Designing a Minibinder Against a Neisseria NadR/Ttd14 AAA Domain-Containing Protein

The target was a NadR/Ttd14 AAA domain-containing protein from Neisseria, possibly a single domain of it: MAIWNYRYYFIPSAAIRNKFNANKDIILDEYRSNGFQNFNENKSFENYFIDNNVILLSIINEAKKQLKLKESWDKDAIMFCDNFGNSLTVWPDDIECELDLRFDYTKFIQKTIDWAIKYNCLLVIEKTGNVVSPNINNLMYEIKAYLESKP

The starting binder was: GRAEIIVFIKNKEQAKKIQEIFVKVSKEVAKELGIKIEIEDDPEEPDLVIVKISKDNLEKFLKLVKEKFKEKIEKEKDLKVDLSDVFSVS

The predicted pose of the binder on its target:
């Protein structure tokens, strides 16, 4: 169910720097779901990786070392998972992480935060659209706020 | 690209049974078309099912799923389903 699935995305810092003030409270509405999305068949995201393709390859290489390859339902994606239902998926224009909040996600988020730091990426939170620095406290704060907001 | 098909089941009393039928139909259609999908369902929230699918497969999959789901639901005389309200695709 969507209430236990928690998505965040990598976004290259360089792609944000010129478009948004690097101060506080950057919100990317195209990533925001507000719970149950009304999806149009032609919905698209802006490609923040168009000048940063090396980041996609670097994340794939990291995931090959530390995660399991997952059978892909999309020919354009390379999908990875751990043993706890957490997944990382790389498209030509997107890096998506999805947690299963019912099980152990702590080691998974630490790995992805380390990679975001290493390759100069920020994180975009699906539930809020917030762009946050790749920091365990920032991500855990967002997750805890979501869990506390549930009925 | 990717797409998500959101199925919202308004009949809460029968949502679990309707969800089971939809999930079974979705798997049968995916096998028939030779495509891969990922289904997110939760027994604790049976009124919501999400199907993850490639955009390339979306139209063909959705058309066939709607047809077969309608057929199976209409055979279940004890189900109160308004088929016009079951599917939401964005």
């Amino acid at each position: 169910m969507a209430i236990w699935n928690y998505r965040y995305y990598f976004i290259p810092s360089a792609a944000i720097r010129n478009k948004f003030n690097a101060n506080k409270d950057i919100i990317l509405d195209e990533y925001r779901s507000n719970g149950f999305q009304n999806f149009n068949e032609n919905k698209s995201f802006e490609n923040y990786f168009i000048d940063n393709n090396v980041i996609l390859l670097s994340i794939i290489n990291e995931a090959k070392k530390q995660l399991k390859l997952k059978e892909s339902w999309d020919k354009d994606a390379i999908m990875f998972c751990d043993n706890f239902g957490n997944s990382l998926t790389v498209w030509p224009d997107d890096i998506e992480c999805e947690l299963d909040l019912r099980f152990d996600y702590t080691k998974f988020i630490q790995k992805t935060i380390d990679w975001a730091i290493k390759y100069n990426c920020l994180l975009v939170i699906e539930k809020t659209g917030n762009v946050v620095s790749p920091n365990i406290n920032n991500l855990m704060y967002e997750i805890k706020a979501y869990l506390e907001s549930k009925p | 690209g990717r797409a998500e098909i959101i199925v919202f089941i308004k009949n809460k009393e029968q949502a679990k049974k309707i969800q089971e039928i939809f999930v079974k139909v979705s798997k049968e259609v995916a096998k028939e078309l030779g495509i891969k999908i990922e289904i997110e369902d939760d027994p604790e929230e049976p009124d919501l099912v999400i199907v993850k699918i490639s955009k390339d497969n979306l139209e063909k999959f959705l058309k066939l799923v709607k047809e077969k789901f309608k057929e199976k639901i209409e055979k279940e005389k004890d189900l109160k389903v308004d088929l016009s309200d079951v599917f939401s695709v964005s």

All structures and binding changes described here were computed predictions of how each variant meets the target, and none was measured.

Step 1. The first replacements were E45->D in a binder loop and S90->D at the end of its fourth strand. E45 had grazed target M1 and I3, and S90 target N40. Predicted binding stayed about level, and the starting design remained the current lead. D45 packed on target M1, while D90 found no steady partner, suggesting that little had been at stake in these light contacts.

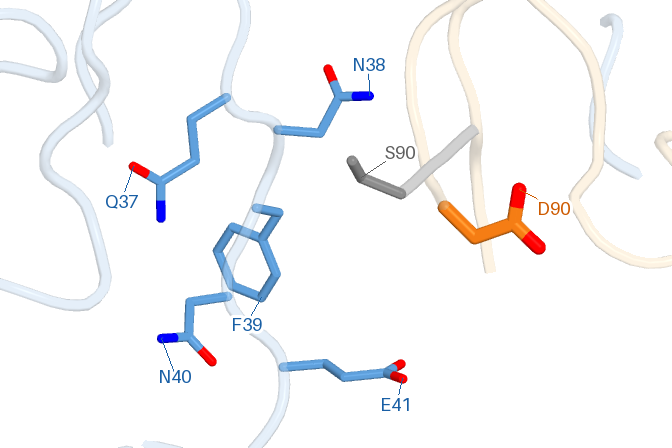
S90->D near target residues Q37 to E41, with the old side chain gray, the new one orange and the target's residues blue. Each close-up shows one of several predicted models, with close polar atoms joined by dashes; the text counts only contacts that most of the models share.

Step 2. R2->M in the first strand was combined with the loop replacements D42->Y and E45->L. R2 had packed on target W73 and W91 and formed a salt bridge with target D94; D42 had lain against target M1, and E45 had grazed M1 and I3. Modelled engagement of the target waned, and the variant was dropped. It could not be placed reliably. Methionine cannot keep arginine's salt bridge, a plausible cause, although either loop replacement could have contributed.

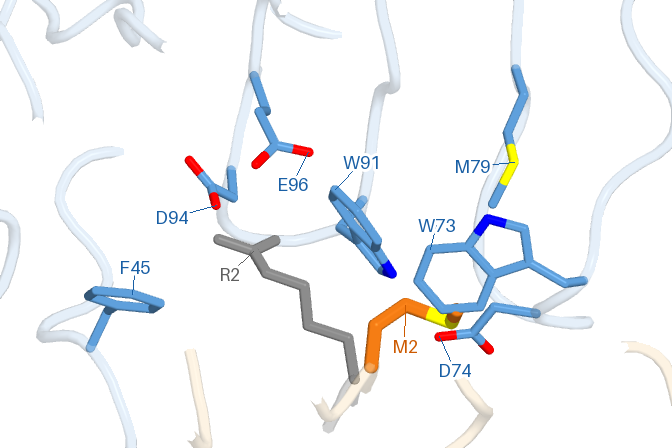
R2->M, with the variant laid onto the earlier design's pose, near target W73, W91 and D94.

Step 3. E38->D in the second strand was paired with S90->D. E38 had formed a salt bridge with target K70, besides packing on and hydrogen-bonding to target W73; S90 had brushed target N40. Binding was expected to be weaker than the current lead's, which was retained. The variant's position was uncertain. Since D90 had been tolerated in step 1, suspicion fell on D38, which keeps the charge but may be too short to reach both partners.

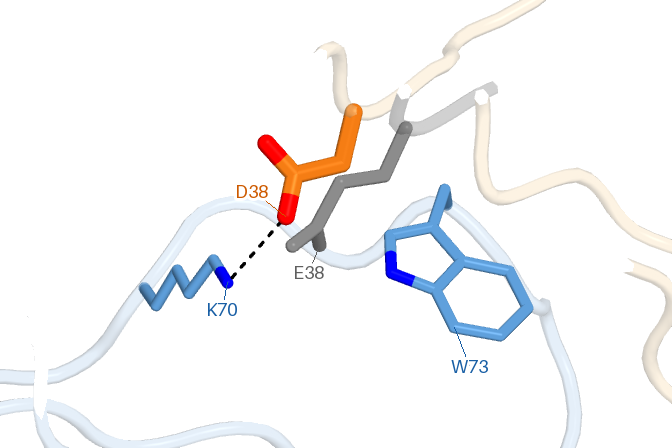
E38->D beside target K70 and W73.

Step 4. E4->Q in the first strand accompanied E45->D. E4 had made a salt bridge with target R7, and E45 only faint contact with target M1 and I3. Computed binding held roughly level, leaving the current lead in place. Q4 merely brushed target R7 and G35, and D45 target I3. Binder R2 gained a salt bridge with target E96, which may have offset the one lost.

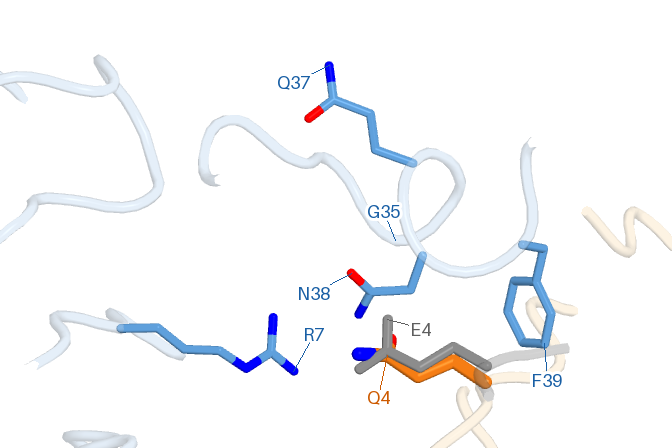
E4->Q near target R7 and G35.

Step 5. E4->T and S90->Q replaced the partner of target R7 and the serine that grazed target N40. Predicted engagement waned, and neither was kept. No dependable arrangement emerged. Loss of charge alone seemed a poor explanation, given the tolerance of Q4; threonine's short, branched side chain or the new Q90 might have been responsible.

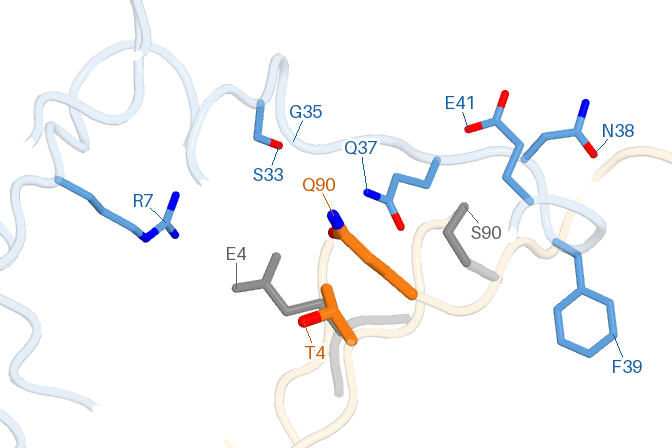
S90->Q and E4->T, with target R7, Q37, N38 and F39.

Step 6. K55->L and L58->K altered the binder's second helix. K55 had lightly touched target E41, N42 and K43, and L58 had no regular partner. Expected binding was about on par with the current lead's, so the lead stood. Neither new side chain made lasting contact, suggesting that these positions were peripheral in this pose.

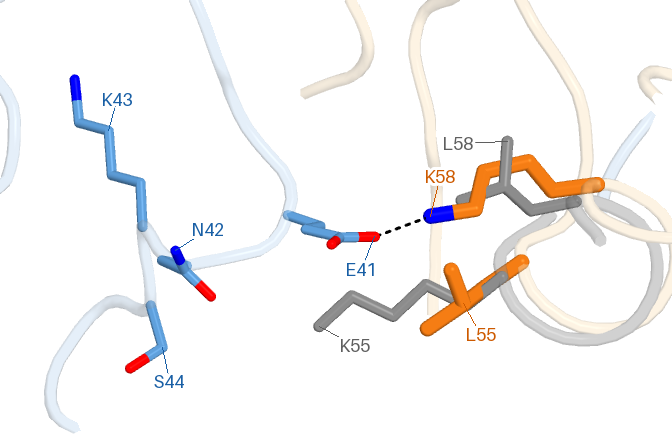
K55->L and L58->K near target residues E41 to S44.

Step 7. K36->Q in a loop was joined by L62->Y in the second helix. K36 had packed on target E71 and W73 and formed a salt bridge with E71; L62 had no steady target contact. Predicted binding dropped, and the pair was discarded. The complex was too uncertain to interpret. Neutral glutamine would forfeit the salt bridge, but the bulkier Y62 might also have disturbed the binder's fold.

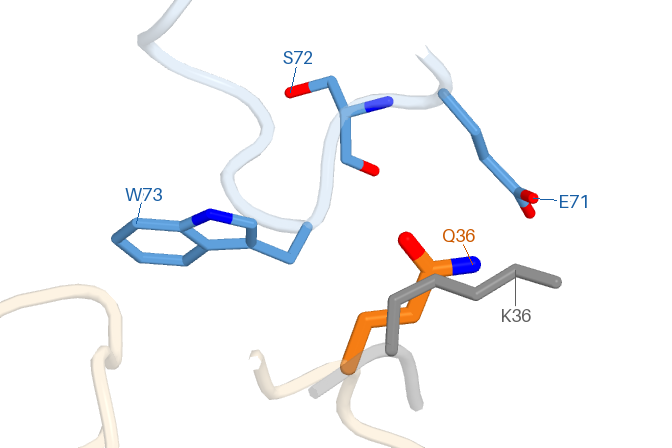
K36->Q beside target E71, S72 and W73.

Step 8. E44->H in a loop, K52->L in the third strand and E59->D in the second helix came together. Only K52 had steady contacts, packing on target W73 and pairing with target E98, close to the like-charged target R7. Modelled engagement weakened, and the current lead was unchanged. The variant had no trustworthy placement. Putting leucine beside the acidic E98 was the likeliest cause, though it was not tested alone.

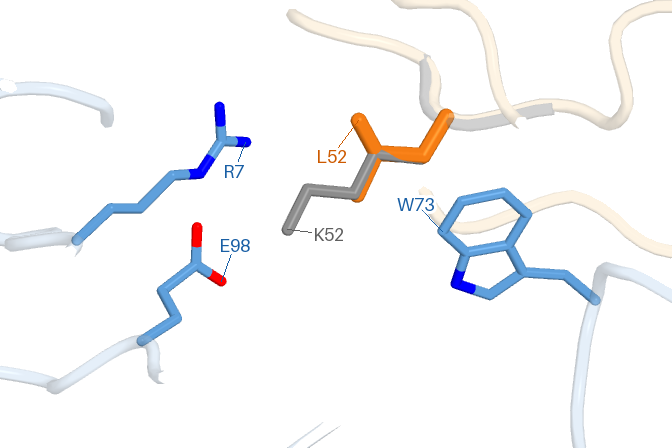
K52->L, with the variant laid onto the earlier design's pose, near target R7, W73 and E98.

Step 9. D41->F in a loop was paired with S90->R. The old residues had only skimmed target M1 and N40, respectively. Binding was expected to be far stronger than the current lead's, and this variant took its place. The binder shifted, with R90 packing on target F45 and D94 and forming a salt bridge with D94, while F41 just grazed target W4 and R102. Binder F8 now packed on target F36 and binder R2 paired with target E96, although binder E4 came near the like-charged target E98. Arginine offers both a long packing surface and a positive tip, which plausibly suited this aromatic and acidic patch, but its effect could not be separated from that of F41.

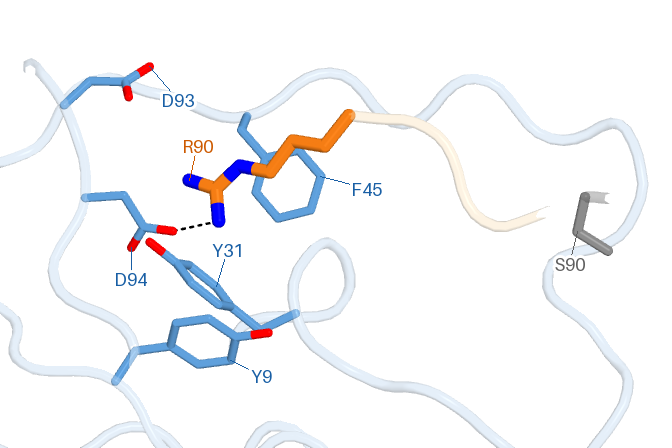
S90->R, with the old binder laid onto the new pose, near target Y31, F45 and D94.

Step 10. F8->A in the first strand accompanied E38->R. F8 had packed on target F36, and E38 had engaged target K70 and W73. Predicted binding fell steeply, and both were rejected. In a shifted pose, A8 scarcely reached target M1, and R38 still packed on W73 but faced the positive K70. The salt bridge from binder R2 to target D94 and the hydrogen bond from binder E40 to target N5 also disappeared. Charge repulsion and lost aromatic packing probably both contributed.

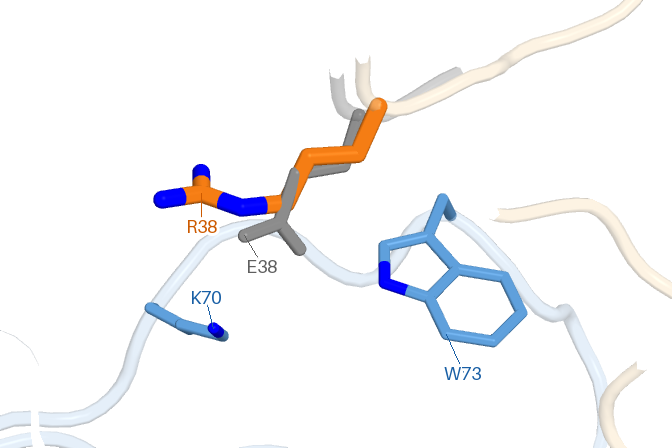
E38->R beside target K70 and W73.

Step 11. K52->S was combined with D85->E in the fourth strand. K52 had lain on target W73 and paired with target E98, whereas D85 had no steady partner. Computed engagement waned sharply, so the current lead stayed. S52 kept contact with W73 but lost the salt bridge, and E85 remained unengaged. The binder moved, its R2 losing the salt bridge with target D94 and approaching the positive target R7. Together with step 8, this suggested that the lysine's charge helped hold the pose.

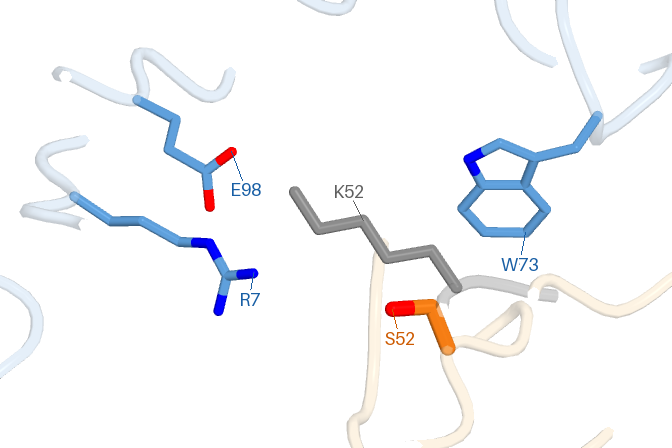
K52->S near target R7, W73 and E98.

Step 12. I50->T and F87->L lay in the third and fourth strands. I50 had brushed target W4 and N5, and F87 had packed on target F39. Expected binding was stronger than the current lead's, and both were carried forward. T50 only grazed target M1 and A2, and L87 target F39, which did not explain the gain. Elsewhere, binder E4 hydrogen-bonded to the backbone of target M1, and binder E45 took over from L48 against target W4. The smaller side chains may have let the target's N-terminus settle differently.

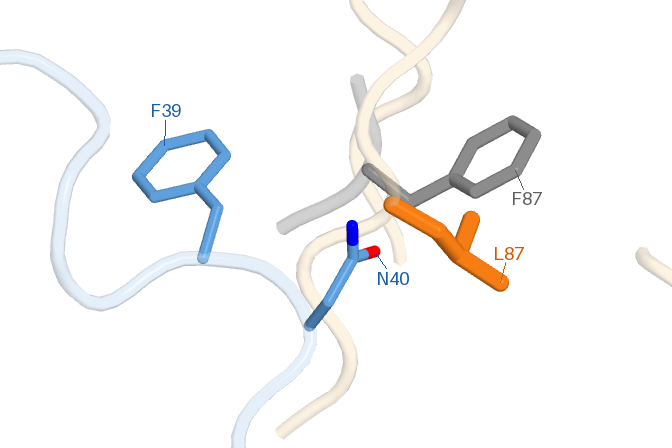
F87->L beside target F39 and N40.

Step 13. E40->D in the second strand, E45->Y in a loop and D56->E in the second helix were made together. E40 had hydrogen-bonded to target N5 near the acidic target E98, E45 had packed on target W4, and D56 had grazed target K75. Predicted binding rose, making this variant the current lead. D40 kept the hydrogen bond and added packing on W4, Y45 packed on target I3 and W4, and E56 still only brushed K75. Fuller coverage of the target's hydrophobic N-terminus was a likely reason, though no single replacement could be credited.

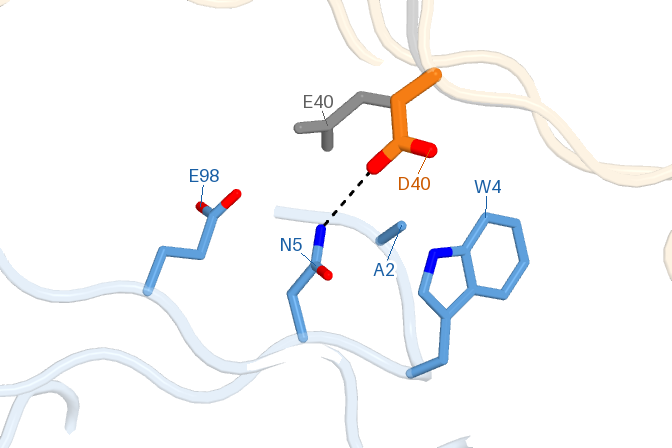
E40->D near target A2, W4, N5 and E98.

Step 14. R2->A was paired with K36->F. R2 had packed on target W73 and W91 and K36 on target E71 and W73, with salt bridges to target D94 and E71, respectively. Modelled engagement fell away sharply, and the pair was not kept. Both new residues still packed on the target, but the salt bridges were gone, and binder R90 lost a hydrogen bond to target Y31. Packing apparently could not substitute for charge pairing, nor could a new salt bridge between binder E56 and target K75.

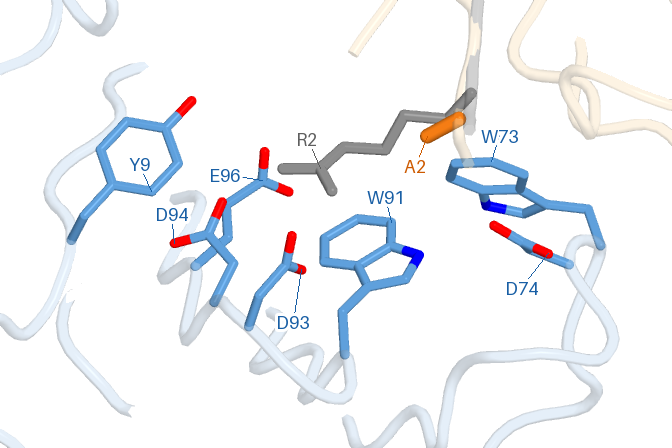
R2->A among target W73, W91, D94 and E96.

Step 15. R2->Q accompanied V86->A in the fourth strand. R2 had linked target W73, W91 and D94, and V86 had packed on target F36. Binding was expected to be far weaker than the current lead's, and the variant was set aside. Q2 lay on the tryptophans without a salt bridge, and A86 lost steady contact. Every variant lacking R2 had fared worse, which pointed to its charge, although each also carried other replacements.

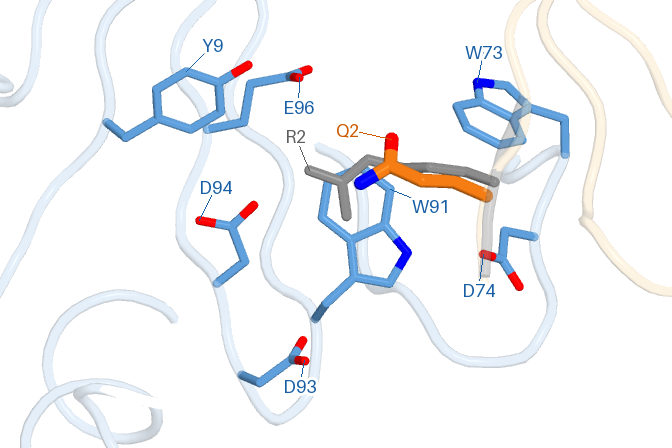
R2->Q among target W73, W91, D94 and E96.

The best design was that of step 13, carrying E40->D, D41->F, E45->Y, I50->T, D56->E, F87->L and S90->R. Its interface was modelled with confidence, and its predicted binding was far stronger than the starting design's.

Its sequence was: GRAEIIVFIKNKEQAKKIQEIFVKVSKEVAKELGIKIEIDFDPEYPDLVTVKISKENLEKFLKLVKEKFKEKIEKEKDLKVDLSDVLSVR

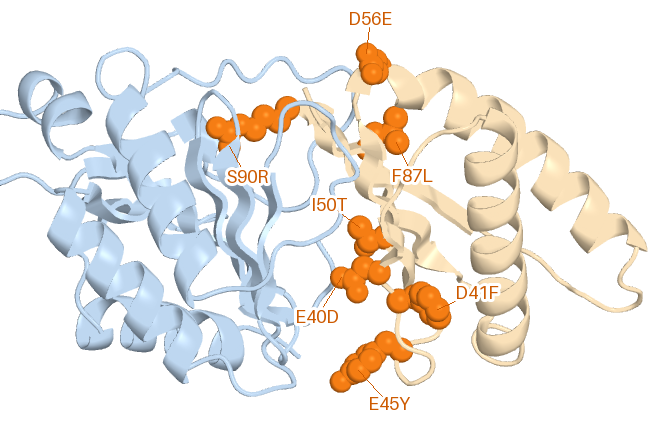
The whole final complex, with the target pale blue, the binder pale orange and the side chains that differ from the start as orange spheres.

The predictions favored long, charged side chains that lay on the target's aromatic rings while pairing with nearby opposite charges. Around target W73, these were binder R2, K36, E38 and K52, paired with target D94, E71, K70 and E98, respectively. Binder R90 also paired with D94 while resting on target Y31 and F45. Hydrophobic binder residues covered the other patches, with I6, F8 and V86 on target F36, and L58, L87 and V89 on target F39. At the target's N-terminus, the favored design placed Y45 on target I3 and W4, and the short, acidic D40 by target N5. The results argued against removing the positive charges at binder positions 2, 36 and 52, shortening or reversing the charge of E38, and trimming the side chains on target F36, though each of these changes was tested only in combination with others.